The starting design is a 66-residue, three-helix minibinder that lies across the strands and helices of its target, thioredoxin 2 from Mycobacterium. No assay stands behind this account: the structures and all effects on binding are a model's predictions.

Target sequence: MLVYLWAPLCAPCAVLTPTYEHSSDKHPDIVHGKVNFETEQELVSIAGVKLLPTLMAFKKGKLVFKQAGVANPAIMDDLVRQLRAHRVESPPRQRGLL

Starting binder: SKVYEDKHVAAVLFLILLELDKKFEEGEIETEEELEEEMEKLAREYARKYGVDVDFIIRILRAALA

Predicted starting complex, target first:
């Protein structure tokens, strides 16, 4: 899943927002979420985000990457490609006997 | 556009993902079954707190964790 952290007063976000929306149409198999930094500021502080725009990616419940300053369509497609290729070691389906 | 941007839906999804990542780091989740159980538990807790549909949140997270 991708999470995009943005704010209305963030000039670089004006470039990333349409790119992120196109990514959601191009990659419908990847969940795209968008969190407003101004209304969810406590939440963004918990995530340790200091710069906007910031893109976070989660795979199998684990944070895979956190990248600030993404503003280019080609970089967005490359990040999606990296997310798809990223290997998260799968946990076992259930615990063995302790 | 298929972006989840409703204020409460986006907040709930993000909170759950942050807590799942933390629980993995702390060793509280070690199996796929534990991940699914914890995800559903957190979805019920946060969806209730924020007044969003629980089944909608679980559906999104199952797609995200697949």
């Amino acid at each position: 899943m991708l999470v995009y952290l943005w704010a209305p007063l963030c000039a670089p976000c004006a470039v990333l927002t349409p790119t992120y929306e196109h990514s959601s149409d191009k990659h419908p198999d990847i969940v795209h979420g968008k969190v407003n930094f101004e209304t969810e500021q406590e939440l963004v502080s918990i995530a340790g985000v200091k710069l906007l725009p910031t893109l976070m990616a989660f795979k199998k419940g684990k944070l895979v990457f956190k990248q600030a300053g993404v503003a280019n369509p080609a970089i967005m497609d490359d990040l999606v490609r990296q997310l798809r290729a990223h290997r998260v070691e799968s946990p076992p389906r259930q615990r063995g006997l302790l | 556009s298929k972006v989840y941007e409703d204020k409460h839906v986006a907040a709930v999804l993000f909170l759950i993902l942050l807590e799942l990542d933390k629980k993995f780091e702390e060793g509280e989740i070690e199996t796929e079954e534990e991940l699914e159980e914890e995800m559903e538990k957190l979805a019920r807790e946060y969806a209730r707190k924020y007044g969003v549909d629980v089944d909608f949140i679980i559906r999104i997270l199952r797609a995200a964790l697949a």

The binder's first helix sets F14 among the target's V3, L5, V35, L43, A47, M56 and F58, with binder L13, L15, L17 and L18 around it. Its N-terminal loop pairs through the backbone of Y4 with target H32 and K34. The start of its second helix meets the target's tail, P91 to R95, and its third helix rests on target M1, V31 and K60. Each round mutates the running best and is compared with it.

The first round combines E5Y and K7R and is predicted to be harmless. Tyrosine still lies against target K34, giving up the glutamate's salt bridge but also its repulsion with target E21, effects that may cancel. Binder residue 7 only grazes target E40 either way. The starting design stays.

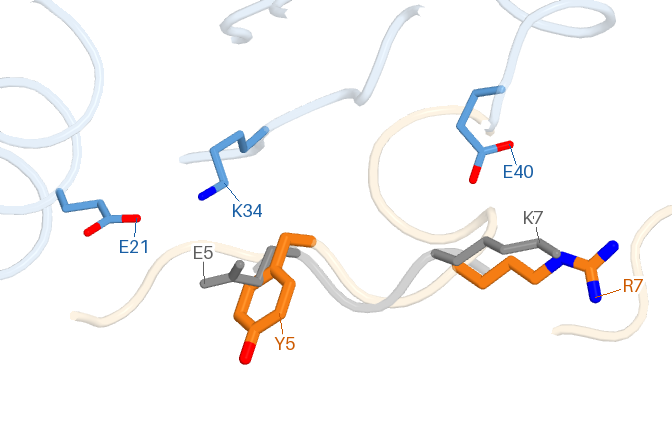
E5Y and K7R near target E21, K34 and E40, with old side chains gray, new ones orange and target residues blue. Each close-up shows one of several predicted models, with close polar atoms joined by dashes; a bond that most other predictions lack is treated as absent in the text.

L17M, in the first helix, is predicted to be helpful and becomes the running best. Methionine touches target M1 and F58 just as leucine does, so the contacts leave the gain unexplained. Its flexible, unbranched chain may fit between them more easily.

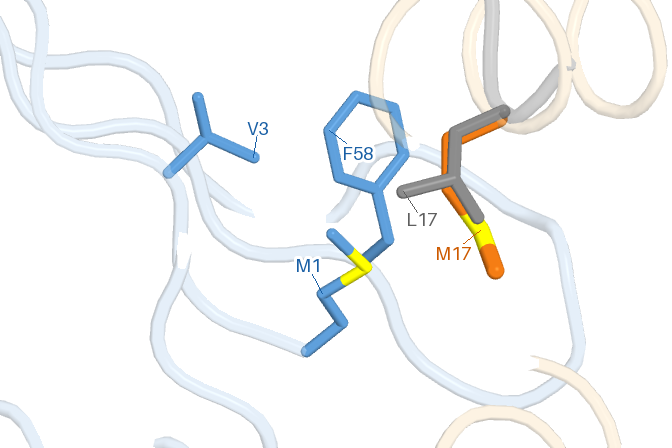
L17M with target M1, V3 and F58.

With A11G and L20Q, the design is predicted to bind worse. Glutamine reaches target G61, which leucine only brushes, while binder residue 11 stays marginal near target L43. Binder T31, E32 and A64 lose some packing. Glycine may weaken the first helix, but neither mutation is tested alone.

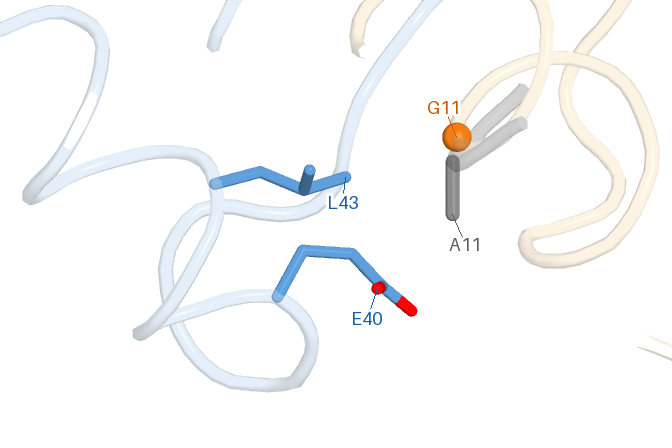
A11G beside target E40 and L43.

L35F with I60T is predicted to make little difference and is set aside. Leucine in the second helix skims target K60, whereas phenylalanine lies on target G61. In the third helix, threonine keeps isoleucine's contact with target V31. Binder F14 and D21 lose some contacts, perhaps offsetting any gain.

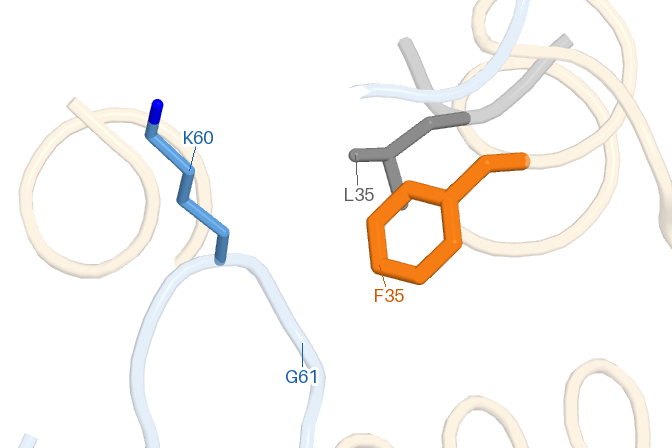
L35F next to target K60 and G61.

Next come E5Q and E33L, predicted to be harmless but not retained. Glutamine stays against target K34 without the salt bridge. Binder residue 33 holds target R93 by a backbone hydrogen bond, which leucine makes as readily as glutamate.

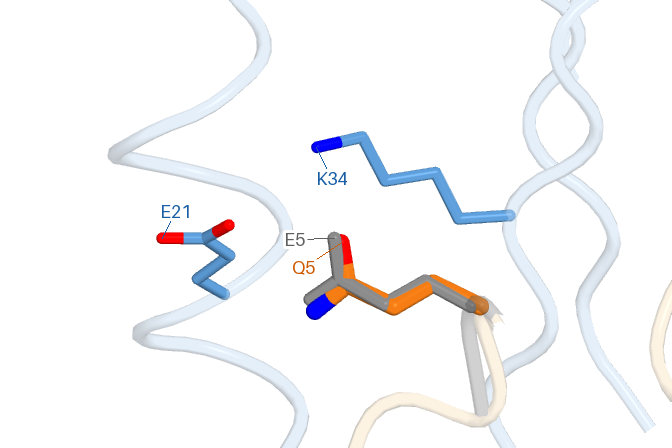
E5Q with target E21 and K34.

V3E together with E33R is predicted to be harmful. Arginine preserves the backbone bond to target R93. The new glutamate, however, leaves valine's partners, target Y20 and K34, and sits near the like charge of target E21, while binder K2 lets go of target S24. This suggests that a charge suits binder position 3 poorly.

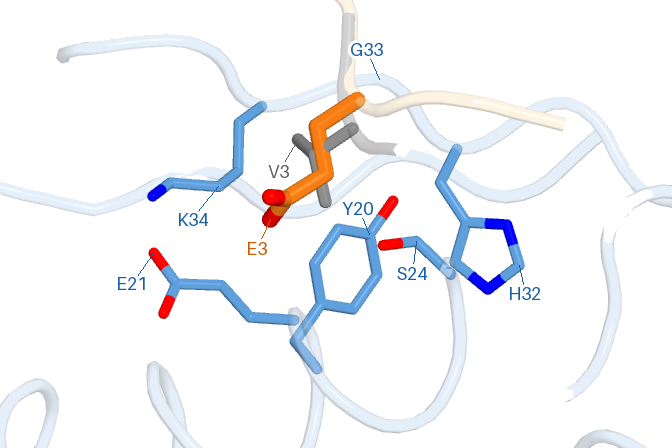
V3E among target Y20, E21, S24, H32 and K34.

Reversing a charge with E5K is predicted to be neutral, and the running best stands. Lysine still packs on target K34, so the original salt bridge appears dispensable.

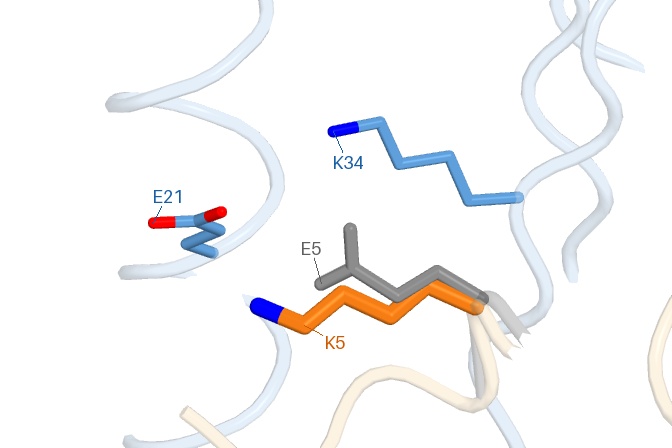
E5K near target E21 and K34.

The design carrying Y4R and E5Q is predicted to bind worse. Neither residue keeps a steady hold on the target: tyrosine's packing on target V31 and its backbone pairing with target H32 and K34 both disappear. Since E5Q is tolerated in an earlier pair, Y4R is the likelier cause.

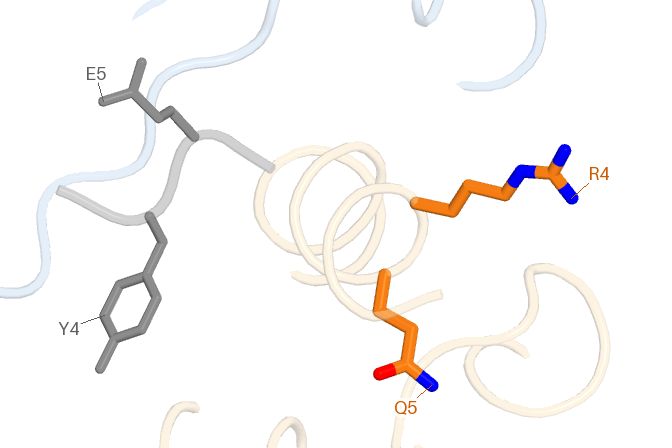
Y4R and E5Q, with the old binder laid onto the new pose and no target residue near enough to draw.

V3L and E30Y are together predicted to be harmless and are not adopted. Leucine keeps target Y20 but trades target E21 and K34 for S24 and H32. Tyrosine exchanges the salt bridge to target R95 for packing on P91 and R93 and a hydrogen bond with S90.

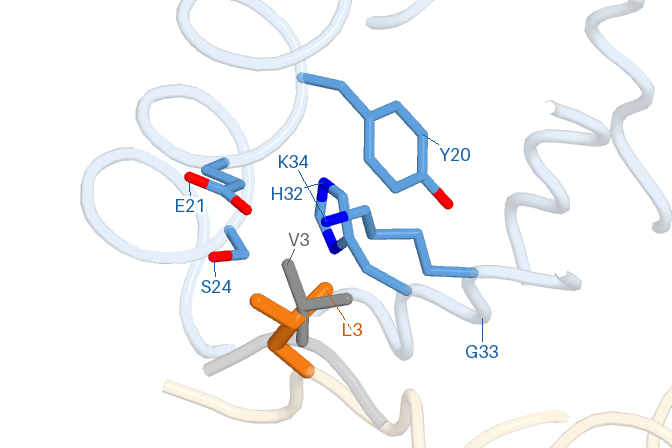
V3L among target Y20, E21, S24, H32 and K34.

For L13Y with E30W, binding is predicted to change little, so neither is kept. Tyrosine retains target M1 and adds contact with target G33 and a hydrogen bond to the K34 backbone. Tryptophan spreads along the target's tail in place of the R95 salt bridge. Binder M17 loses target M1, which may offset these additions.

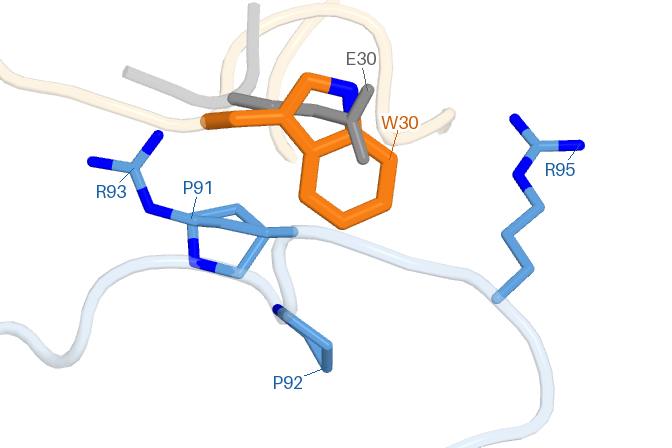
E30W against target P91, P92, R93 and R95.

E34K is predicted to be harmless, leaving the running best in place. The salt bridge to target R95 goes, as does the one from binder E30, while binder E33 gains contacts with target R93 and Q94. The tail seems able to settle in several ways.

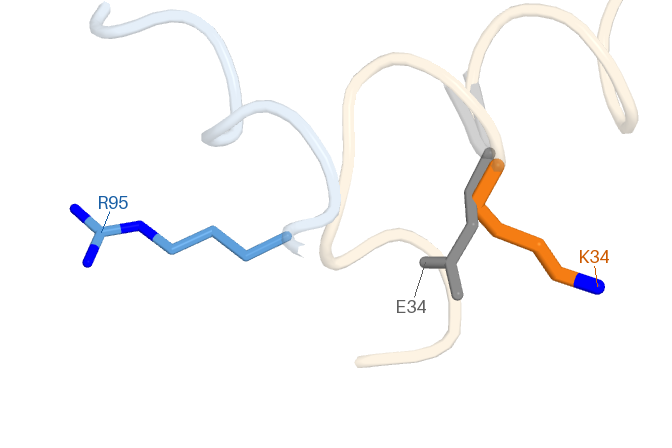
E34K and target R95.

F24M is predicted to have little effect and is not taken up. Methionine covers target G61 and K62 as phenylalanine does, suggesting that this end of the first helix needs no aromatic ring.

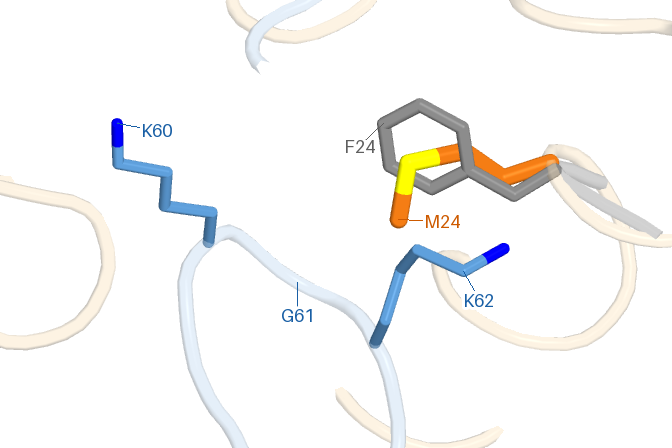
F24M beside target K60, G61 and K62.

With A10N and A63K, the design is predicted to bind better and becomes the running best. Both alanines hardly reach the target. Asparagine packs on target G33 and K34 and hydrogen-bonds to the K34 backbone, although binder Y4 loses its own bond there. Lysine, in the third helix, lies along target D29 and V31 and bonds to the P28 backbone. Both plausibly satisfy exposed backbone groups, but their shares cannot be separated.

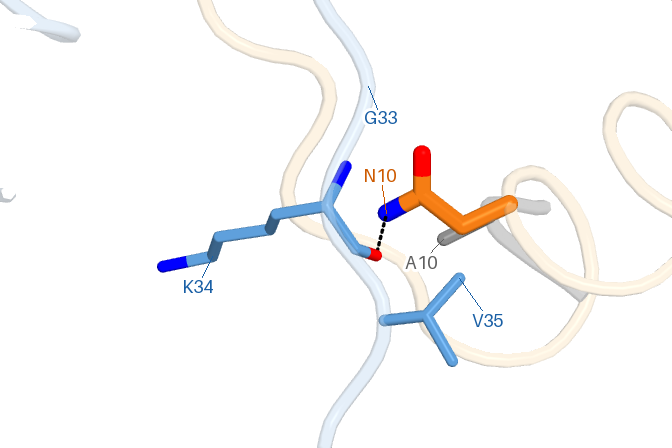
A10N with target G33, K34 and V35.

V3I is predicted to be very harmful. Isoleucine keeps target Y20, E21 and K34 but swaps target H32 for S24, and binder S1 and K2 lose packing on target E21 and P28. These modest shifts do not explain so large a penalty. Leucine's earlier tolerance, albeit in a different background, suggests that shape matters more than size alone.

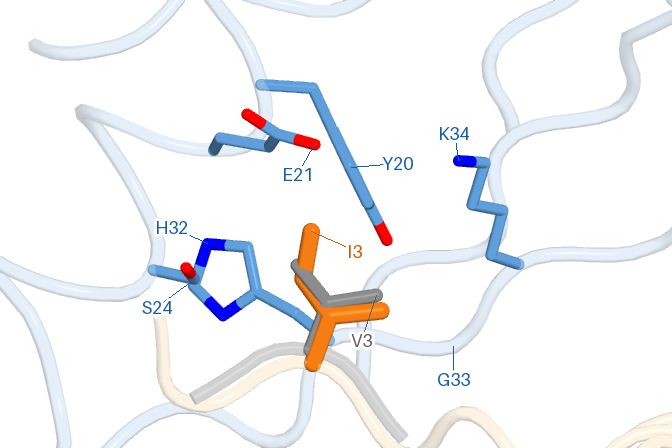
V3I among target Y20, E21, S24, H32 and K34.

L15I, in the first helix, is predicted to be harmless and is not carried forward. Either isomer packs on target L43, so this contact seems indifferent to branching.

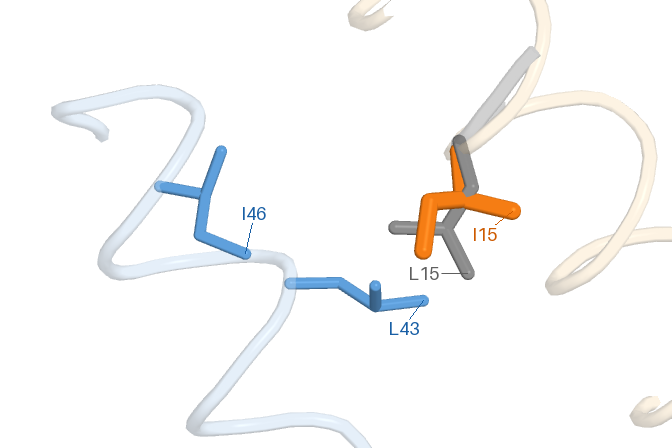
L15I near target L43 and I46.

Pairing V3N with L13I is predicted to be harmful. Isoleucine still touches target M1, but asparagine holds none of valine's partners. The pose shifts, and binder S1 and K2 lose their hydrogen bonds to target D25 and S24. A polar residue probably anchors the loop poorly here, though L13I may contribute.

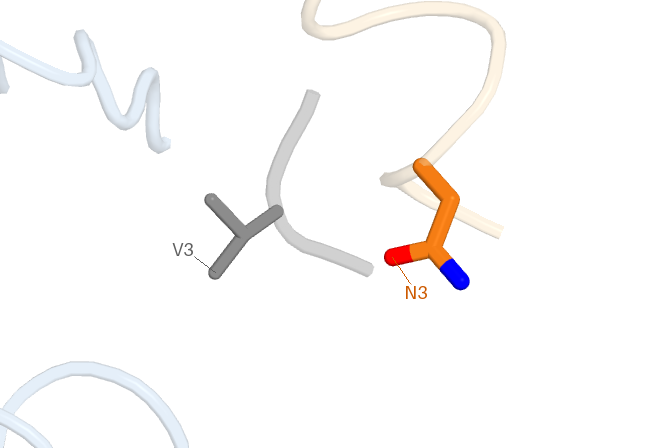
V3N, with the old binder laid onto the new pose and no target residue within drawing range.

The L18F variant is predicted to bind worse. The ring adds target I46 and M56 to leucine's A47 and F58, but binder F14 loses target L5 and F58. The larger side chain apparently crowds its neighbor out of part of their shared site.

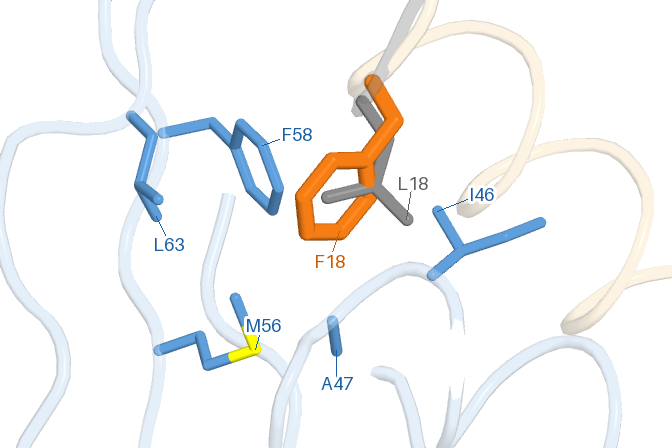
L18F among target I46, A47, M56, F58 and L63.

K2N with H8N is predicted to be neutral, and both are left behind. The asparagine at binder position 2 adds hydrogen bonds around target S24 and D25 but lacks lysine's packing on target P28. Binder residue 8 has no lasting contact before or after.

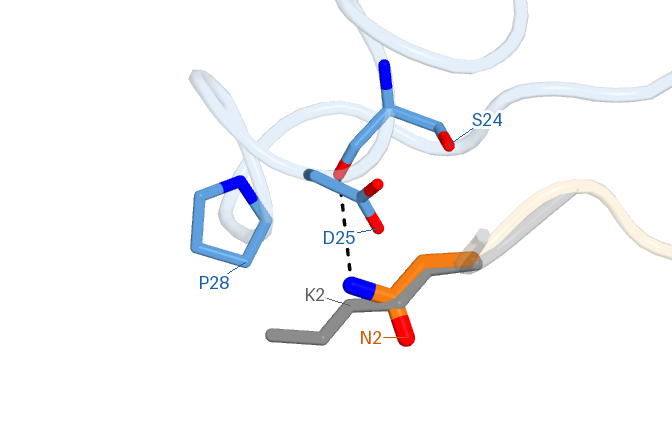
K2N beside target S24, D25 and P28.

T31V, in the loop before the second helix, is predicted to be harmless and is not kept. Valine, similar in shape to threonine, keeps target P92, Q94 and R95, so the hydroxyl seems unnecessary even though nearby contacts rearrange.

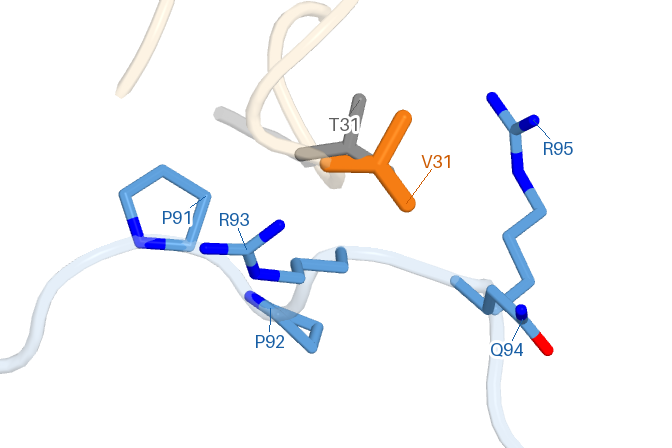
T31V along target P91 to R95.

The best design overall carries L17M, A10N and A63K. It is predicted to bind better than the start, and its interface is modelled with confidence.

Final binder: SKVYEDKHVNAVLFLIMLELDKKFEEGEIETEEELEEEMEKLAREYARKYGVDVDFIIRILRKALA

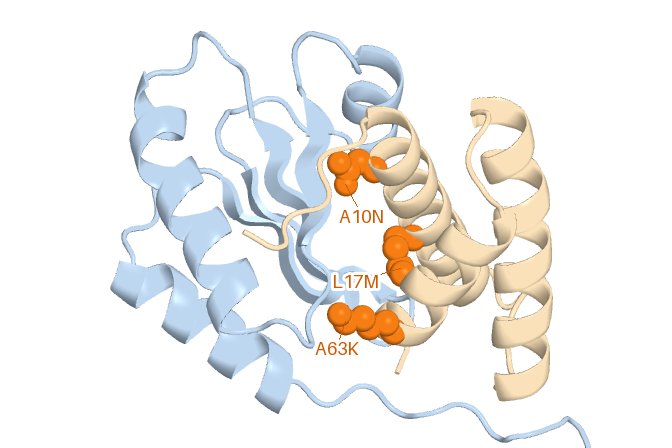
The whole final complex, with the target pale blue, the binder pale orange and side chains that differ from the start as orange spheres.

For this target, the predictions favor a closely fitted hydrophobic center. Binder F14, never itself mutated, fills the site around target L5, L43, M56 and F58, best accompanied by methionine at binder position 17 and leucine at 18. They also favor an N-terminal loop anchored by binder V3 against target Y20 and binder Y4 along the target's V31 to K34 stretch. At the edges, the pairing of binder N10 and K63, whose side chains hydrogen-bond to the target's backbone, is preferred over alanines.

Binder positions 5, 15, 24 and 30 to 34 tolerate the changes tried, and the salt bridges to target K34 and R95 appear optional. The predictions argue against isoleucine at binder position 3 above all, and against phenylalanine at 18. Less certainly, because these come from paired mutations, they disfavor a charged or polar residue at 3, arginine at 4, and glycine at 11 combined with glutamine at 20.